# Guess the Effect: Changing a Minibinder, One Variant at a Time

The target is a pyridoxamine 5'-phosphate oxidase N-terminal domain-containing protein from Paenibacillus.

Target sequence: MLKTEQLEERIVKVLEDNDVCSFGTVSGNQPRVRYMALLHEGMTVYLATNSKTDKVDELKENNNVFVLVGYDGRKSDEILQIAAKAEVCEDRSLREKLWNAKFEAWFKGPHDPEYVILKVTPTRVEFYEGSTEPQVWEK

Starting binder, the first working design: MVERLRAELKRLLQQFAAATSHADQMAYAFQVLRVMSKLDRETGGKFRLSEEEFGPEYVAAFRAFAKKNIQ

Predicted starting complex, target first:
């Protein structure tokens, strides 16, 4: 069993090693899930999305979200199940700071008017290593 | 290492375009994104997915697929 600092380091490493995640939102009483490109700073998750998607409006009504990390088309033993709160960030300097070349798939650059950042703040993370019981981080 | 990553990205984009199943397309698309992330890191954030360097038709096909399947 890891101490909190060591567990956070392991979680951050998994976030660093993965370029895509599954992102869950709630619309009314209905869960919705899709793949999204993944960024992070420390334990904070950042997701780039198009400002015109239903996700932006859904998050204003219900900011409870879930992130599944650890599958990117390769076999992986390390999985994160992340319960979190999300907020839409339209700040220009944040968009420029977080710009990543992989976002070239969706956006023309950090100044693309449709490029929006979701800030996803974990409240509980379950870290799985293979089939063992998870180690749990809580805010 | 940047030159090798750029060559790998060119190869992956061609393999993506040649793939005929959705599963293979997704697998290649994830690998493209991974190499782009490595290029971002190795170039200090200066890497751009240039149509001139990587081929307009390949870049367009990948972008269309990514927009539909990874949001």
């Amino acid at each position: 069993m890891l101490k909190t600092e060591q567990l956070e380091e392991r979680i951050v490493k998994v976030l660093e090693d993965n370029d895509v995640c599954s992102f869950g939102t709630v619309s009314g009483n209905q869960p919705r899930v899709r793949y999204m490109a993944l960024l992070h700073e420390g334990m904070t998750v950042y997701l780039a999305t198009n400002s015109k998607t239903d996700k932006v409006d859904e998050l204003k009504e219900n900011n409870n979200v879930f992130v599944l990390v650890g599958y990117d088309g390769r076999k992986s033993d390390e999985i994160l199940q992340i319960a979190a709160k999300a907020e839409v960030c339209e700040d220009r300097s944040l968009r420029e700071k977080l710009w990543n070349a992989k976002f070239e798939a969706w956006f023309k650059g950090p100044h693309d008017p449709e490029y929006v950042i979701l800030k996803v703040t974990p409240t509980r993370v379950e870290f799985y290593e293979g089939s063992t019981e998870p180690q749990v981080w809580e805010k | 290492m940047v030159e090798r990553l750029r060559a790998e990205l060119k190869r992956l984009l061609q393999q993506f375009a040649a793939a005929t199943s959705h599963a293979d397309q997704m697998a290649y698309a994830f690998q493209v994104l991974r190499v782009m992330s490595k290029l971002d890191r190795e170039t200090g954030g200066k890497f751009r997915l240039s149509e001139e360097e990587f081929g307009p038709e390949y870049v367009a096909a990948f972008r269309a697929f990514a927009k539909k399947n990874i949001q």

Every structure and every binding effect described here is computed; nobody has made these proteins or measured them.

## The Connecting Loop and the Polar Side of Helix 2

What happens when two neighbors in the loop after helix 2 change together, F47L and R48Y?

Prediction: Binding is expected to stay about the same, so the working design keeps Phe47 and Arg48. Leu47 still packs against the target's Ala101, as Phe47 does. Arg48 forms a salt bridge with the target's Glu104, while Tyr48 has only slight contact there. Losing that charge pair may matter little, at least alongside F47L.

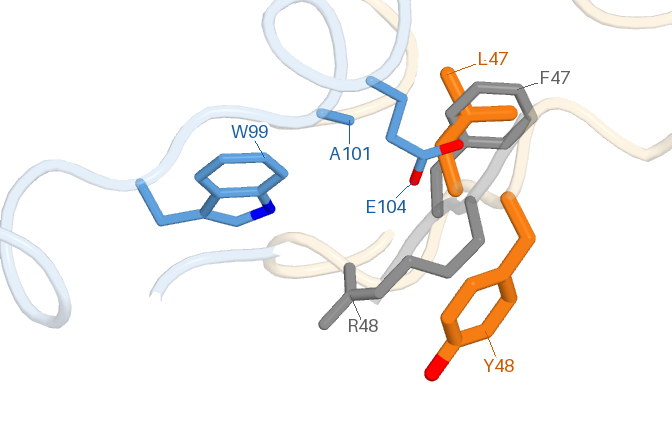
Close-up of F47L and R48Y, with old side chains gray, new ones orange and the target's Trp99, Ala101 and Glu104 blue. Dashes in these pictures mark polar contacts in a single prediction; the text goes by what most predictions agree on, which may be fewer bonds.

What if R34N, on helix 2, is combined with I70E, near the binder's C-terminal end?

Prediction: This variant is expected to be a weaker binder, and neither change is kept. Arg34 forms a salt bridge with target Asp19 and hydrogen-bonds the backbone of target Asp17; Asn34 keeps only a hydrogen bond to Asp19. Ile70 packs on target Tyr35, Met36 and Trp106, but Glu70 touches only Trp106 and loses its backbone hydrogen bond there. A charged side chain probably suits this largely nonpolar patch poorly, though the pair doesn't show which change costs more.

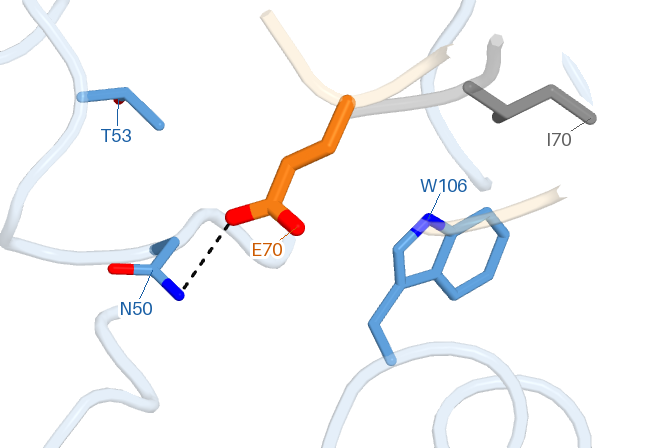
Close-up of I70E, with the old binder laid onto the new pose and the target's Asn50, Thr53 and Trp106 drawn.

Next, M36E on helix 2 is paired with Q71S at the C-terminal end. Does the binder gain or lose?

Prediction: The predicted effect is negative, and the working design stays unchanged. Glu36 still packs on target Lys102, as Met36 does. Ser71 keeps the backbone pairing with target Tyr35 and gains a hydrogen bond to Lys55, but loses contact with Arg34 and Thr49. Contacts from binder residues Leu49, Phe62 and Arg63 to the target also disappear. The loss is therefore spread out, and neither change can be singled out.

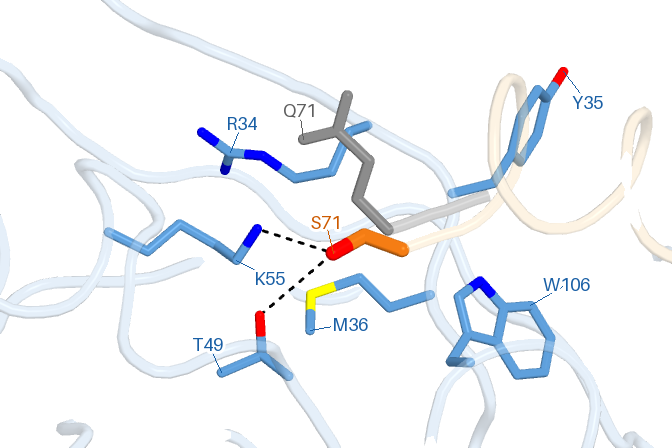
Close-up of Q71S, with the target's Arg34, Tyr35, Met36, Thr49, Lys55 and Trp106 drawn.

How does the binder respond to S37E on helix 2 together with R48N in the loop?

Prediction: A weaker binder is expected, so Ser37 and Arg48 remain. Ser37 hydrogen-bonds target Asp19. Glu37 instead sits near that aspartate with the same negative charge, although it gains a salt bridge with target Lys102. Asn48 gives up the salt bridge that Arg48 makes with Glu104. Repulsion between Glu37 and Asp19 is a plausible contributor, but the two changes aren't separated.

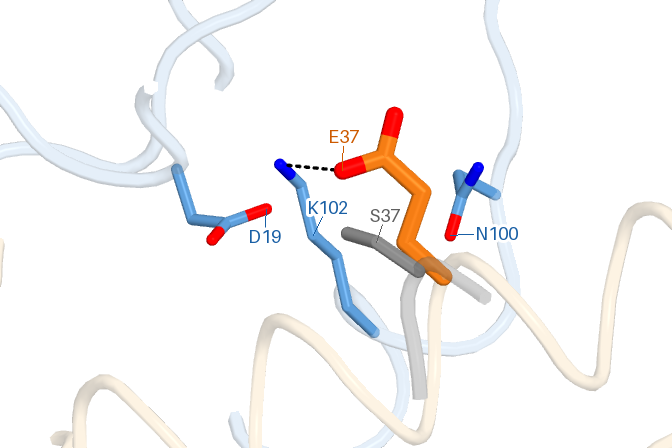
Close-up of S37E, with the target's Asp19, Asn100 and Lys102 drawn.

Now a single change on helix 2: R34K. Does swapping one basic side chain for another matter?

Prediction: No clear difference is expected, and Arg34 stays in the working design. Lys34 keeps the hydrogen bond to the backbone of target Asp17, and its salt bridge is with target Asp72 rather than Asp19. The likely reason is that either basic side chain can find an acidic partner here.

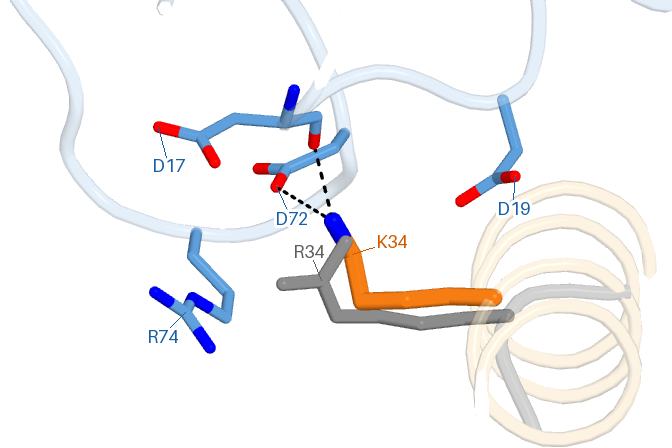
Close-up of R34K, with the target's Asp17, Asp19, Asp72 and Arg74 drawn.

## Helix 2, from Leu33 to Position 40

Farther along helix 2, D40H is made alone. What does it do?

Prediction: This variant is expected to be a stronger binder, and His40 joins the working design. Asp40 packs on target Asn100 and Ala101 and hydrogen-bonds the backbone of Ala101. His40 keeps all of that, then adds packing on target Trp99 and a hydrogen bond to its backbone. An aromatic ring that can also hydrogen-bond seems well suited to this stretch.

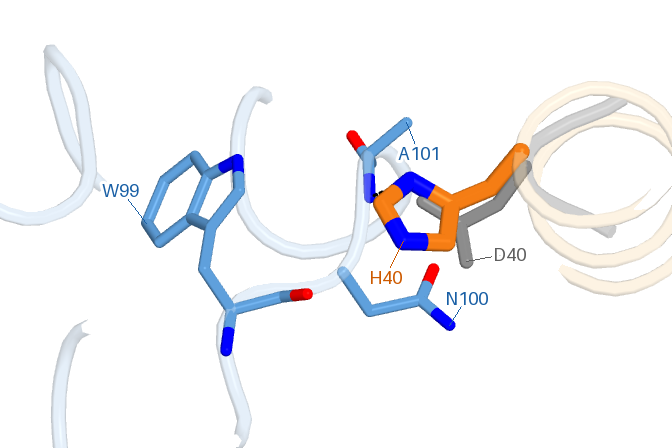
Close-up of D40H, with the target's Trp99, Asn100 and Ala101 drawn.

Two adjacent helix 2 residues change next, L33F and R34H. Is the larger ring at position 33 useful here?

Prediction: The predicted effect is negative, so Leu33 and Arg34 are retained. Phe33 keeps the contacts of Leu33 with target Lys102 and Trp106 and adds Val20 and Ala105. His34, however, replaces a salt bridge with target Asp72 by a hydrogen bond to Asp19, and binder Phe62 loses its contact with target Ala105. Histidine is often uncharged, which may make it a poorer partner for these acids, but the pair leaves the cause open.

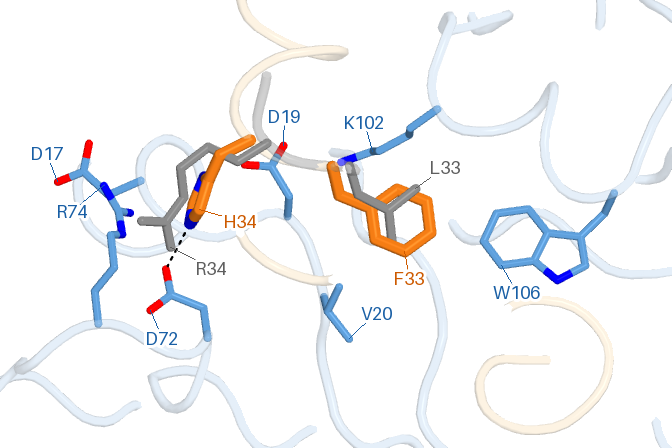
Close-up of L33F and R34H, with the target's Asp17, Asp19, Val20, Asp72, Arg74, Lys102 and Trp106 drawn.

What if position 33 changes by itself, L33Y?

Prediction: A much weaker binder is expected, and Leu33 stays. Leu33 packs on target Lys102 and Trp106. With Tyr33, the model doesn't settle on a reliable placement of the binder, so its new contacts can't be read. Tyrosine is bulkier and carries a polar hydroxyl, either of which may be unwelcome at this spot.

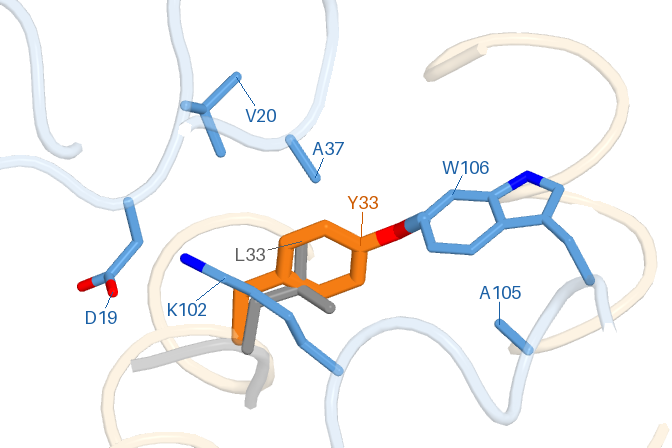
Close-up of L33Y, with the target's Asp19, Val20, Ala37, Lys102, Ala105 and Trp106 drawn.

## Helix 3 and the Residues Behind the Interface

V32I on helix 2 is joined by F62L on helix 3. What do these changes between nonpolar side chains do?

Prediction: The pair is expected to bind more strongly, and both changes are carried forward. Neither Val32 nor Ile32 has a steady contact with the target. Phe62 packs on target Ala105, a contact Leu62 does not hold here. The target contacts therefore don't explain the gain, which may come from packing inside the binder.

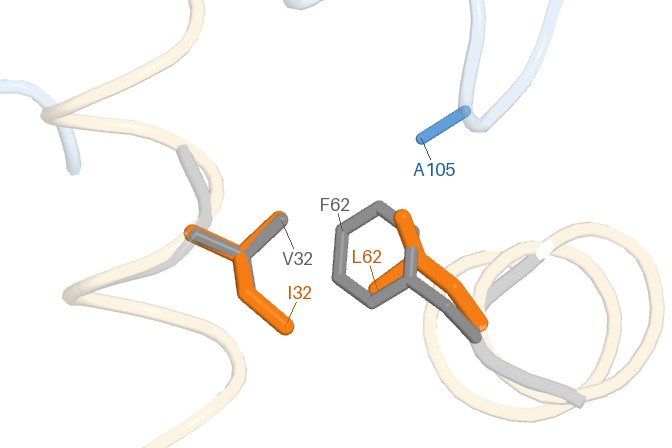
Close-up of V32I and F62L, with the target's Ala105 drawn.

On helix 3, R63K and K67R exchange one basic side chain for another. What is the net effect?

Prediction: Little or no difference is expected, so Arg63 and Lys67 remain for now. Lys63 still packs on target Ala105 but loses the hydrogen bond that Arg63 makes to the backbone of target Glu104. Arg67 keeps packing on target Trp106 and gains a hydrogen bond to the backbone of Ala105. One bond lost and one gained may roughly cancel.

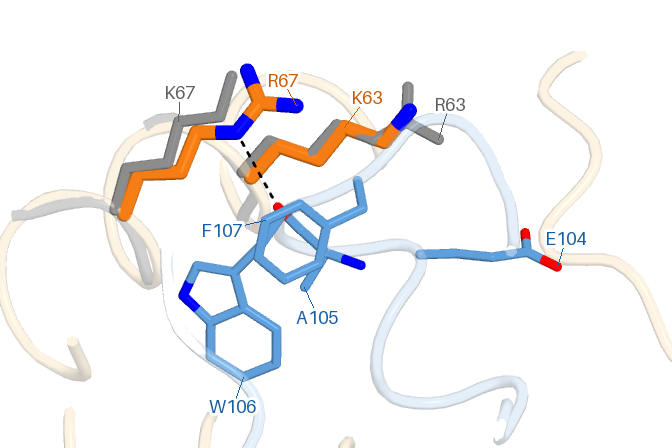
Close-up of R63K and K67R, with the target's Glu104, Ala105, Trp106 and Phe107 drawn.

What if K67R is instead combined with F16L, on helix 1?

Prediction: This variant is expected to be a stronger binder, and the working design takes on both changes. Arg67 again packs on target Trp106 and hydrogen-bonds the backbone of Ala105. Position 16 has no steady target contact with either residue, yet binder Leu62 now packs on Ala105. The extra contacts fit the gain, but the share owed to each change is unknown.

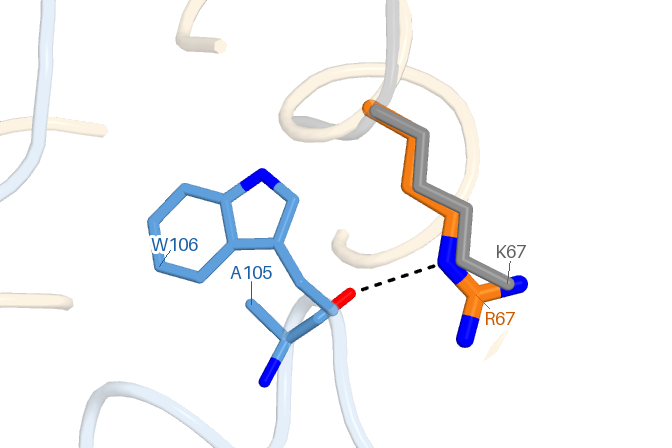
Close-up of K67R, with the target's Ala105 and Trp106 drawn.

Position 16 now returns to its original residue, L16F, while Y58A alters helix 3. What follows?

Prediction: The predicted effect is strongly negative, so Leu16 and Tyr58 stay. Neither position contacts the target steadily, before or after. Even so, Leu62 loses its packing on target Ala105, and Arg67 loses its hydrogen bond to that residue's backbone. The pair may disturb the binder's own packing, with the two contributions unresolved.

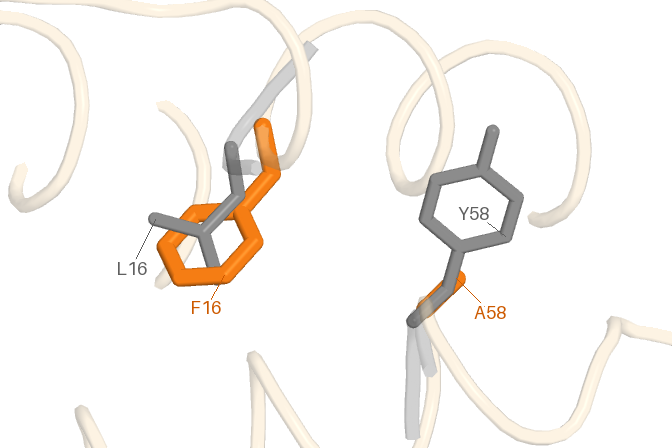
Close-up of L16F and Y58A, where no target residue is close enough to be drawn.

## The C-Terminal End and Its Neighbors

What happens when R63L on helix 3 is paired with I70F near the C-terminal end?

Prediction: Binding is expected to be much weaker, and both changes are dropped. Leu63 still packs on target Ala105 but cannot make Arg63's hydrogen bond to the backbone of Glu104. Phe70 touches target Val20, Tyr35 and Trp106, while losing Met36 and the backbone hydrogen bond to Trp106. Binder Arg67 also loses its contacts with Ala105 and Trp106. Leucine's lack of a polar group accounts for one lost bond, not for the whole effect.

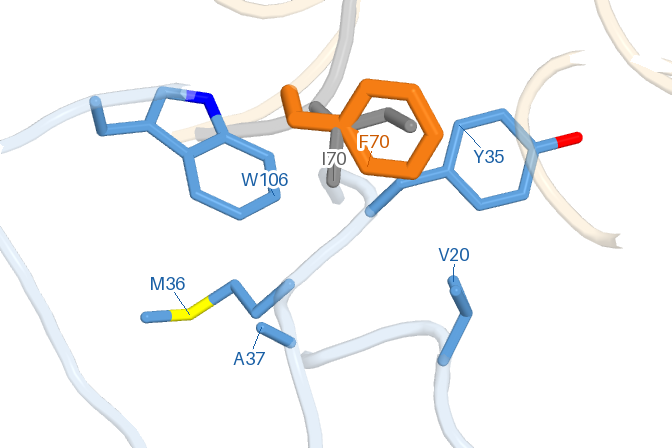
Close-up of I70F, with the target's Val20, Tyr35, Met36, Ala37 and Trp106 drawn.

Does L33F fare differently when it is combined with I70Q?

Prediction: A weaker binder is expected, and the working design keeps Leu33 and Ile70. Phe33 packs on target Lys102 and Trp106 and adds Val20. Gln70 still touches Trp106 but loses Tyr35 and Met36, and its backbone hydrogen bond moves from Trp106 to Lys55. Binder Gln71 loses its bonds to target Tyr35 and Thr49. Polar glutamine is probably a poor replacement for isoleucine here, though L33F may contribute too.

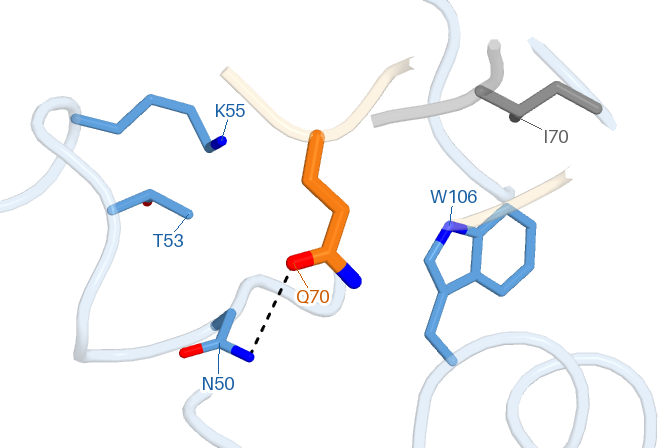
Close-up of I70Q, with the old binder laid onto the new pose and the target's Asn50, Thr53, Lys55 and Trp106 drawn.

R34A on helix 2 and L49I in the loop come next. What is lost or gained?

Prediction: The predicted effect is negative, so neither change is adopted. Arg34 forms a salt bridge with target Asp19 and packs on Arg74; Ala34 has only a faint contact with Asp19. Ile49 keeps Leu49's packing and backbone hydrogen bond at target Glu104. The missing charge at position 34 is the likelier cause, though L49I isn't tested alone.

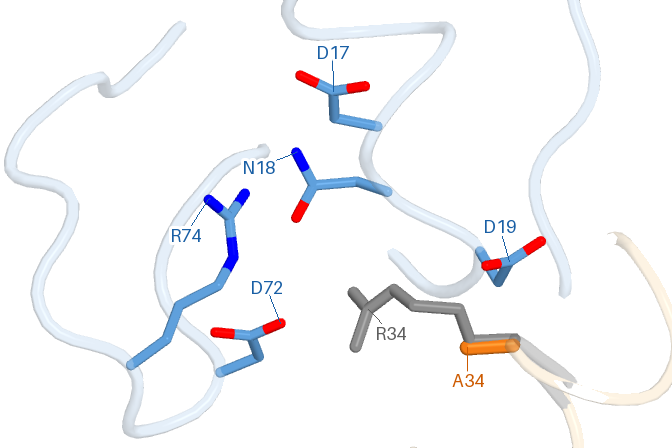
Close-up of R34A, with the target's Asp17, Asn18, Asp19, Asp72 and Arg74 drawn.

At the C-terminal residue, what does Q71M do on its own?

Prediction: This variant is expected to be a weaker binder, and Gln71 stays. Met71 keeps the backbone pairing with target Tyr35 and the backbone hydrogen bond to Thr49, and even adds one to Lys55. These contacts don't explain the loss.

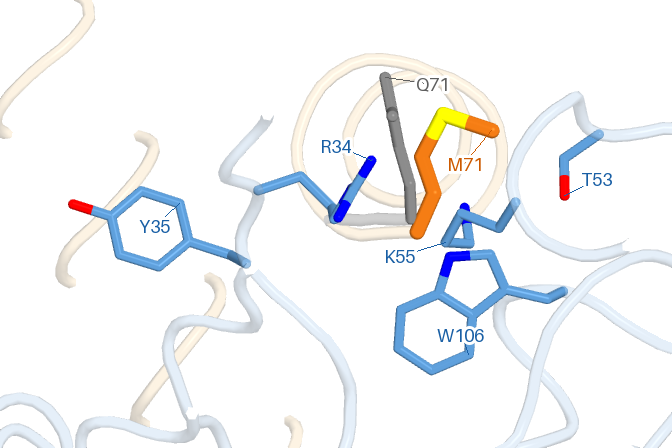
Close-up of Q71M, with the target's Arg34, Tyr35, Thr53, Lys55 and Trp106 drawn.

## What This Target Wants from a Binder

The overall best is the working design with D40H, V32I, F62L, F16L and K67R, predicted to bind far more strongly than the starting binder: MVERLRAELKRLLQQLAAATSHADQMAYAFQILRVMSKLHRETGGKFRLSEEEFGPEYVAALRAFARKNIQ

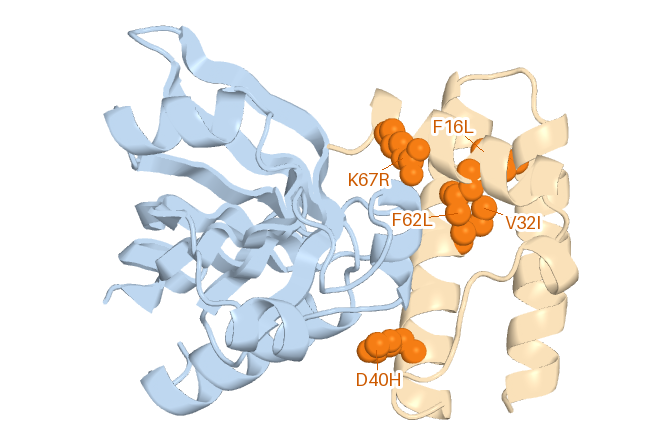
The whole final complex, with the target pale blue, the binder pale orange and the side chains that differ from the start shown as orange spheres.

The predictions favor a nonpolar center flanked by well-placed polar and charged groups. At position 33, leucine suits target Lys102 and Trp106: tyrosine alone is much worse, and phenylalanine appears only in weaker pairs. Position 70 favors isoleucine against Tyr35, Met36 and Trp106; glutamate, glutamine and phenylalanine all accompany losses, but never alone.

Position 34 calls for a basic side chain near Asp19 and Asp72. Lysine does as well as arginine, while asparagine, histidine and alanine occur only in weaker pairs. At position 40, histidine is the clearest gain, reaching Trp99, Asn100 and Ala101. Arginine at 67 can serve both Ala105 and Trp106, though its benefit is not isolated.

Glutamate is best avoided at 36 and 37, with the caution that both cases are paired changes. Glutamine at 71 is preferred over methionine for reasons the contacts don't reveal. Arginine at 48 looks less essential, since tyrosine there, together with F47L, costs nothing clear. Finally, positions 16, 32 and 58 lie away from the target, yet pairs that include them shift the predictions, so the binder's own packing deserves as much care as its contact surface.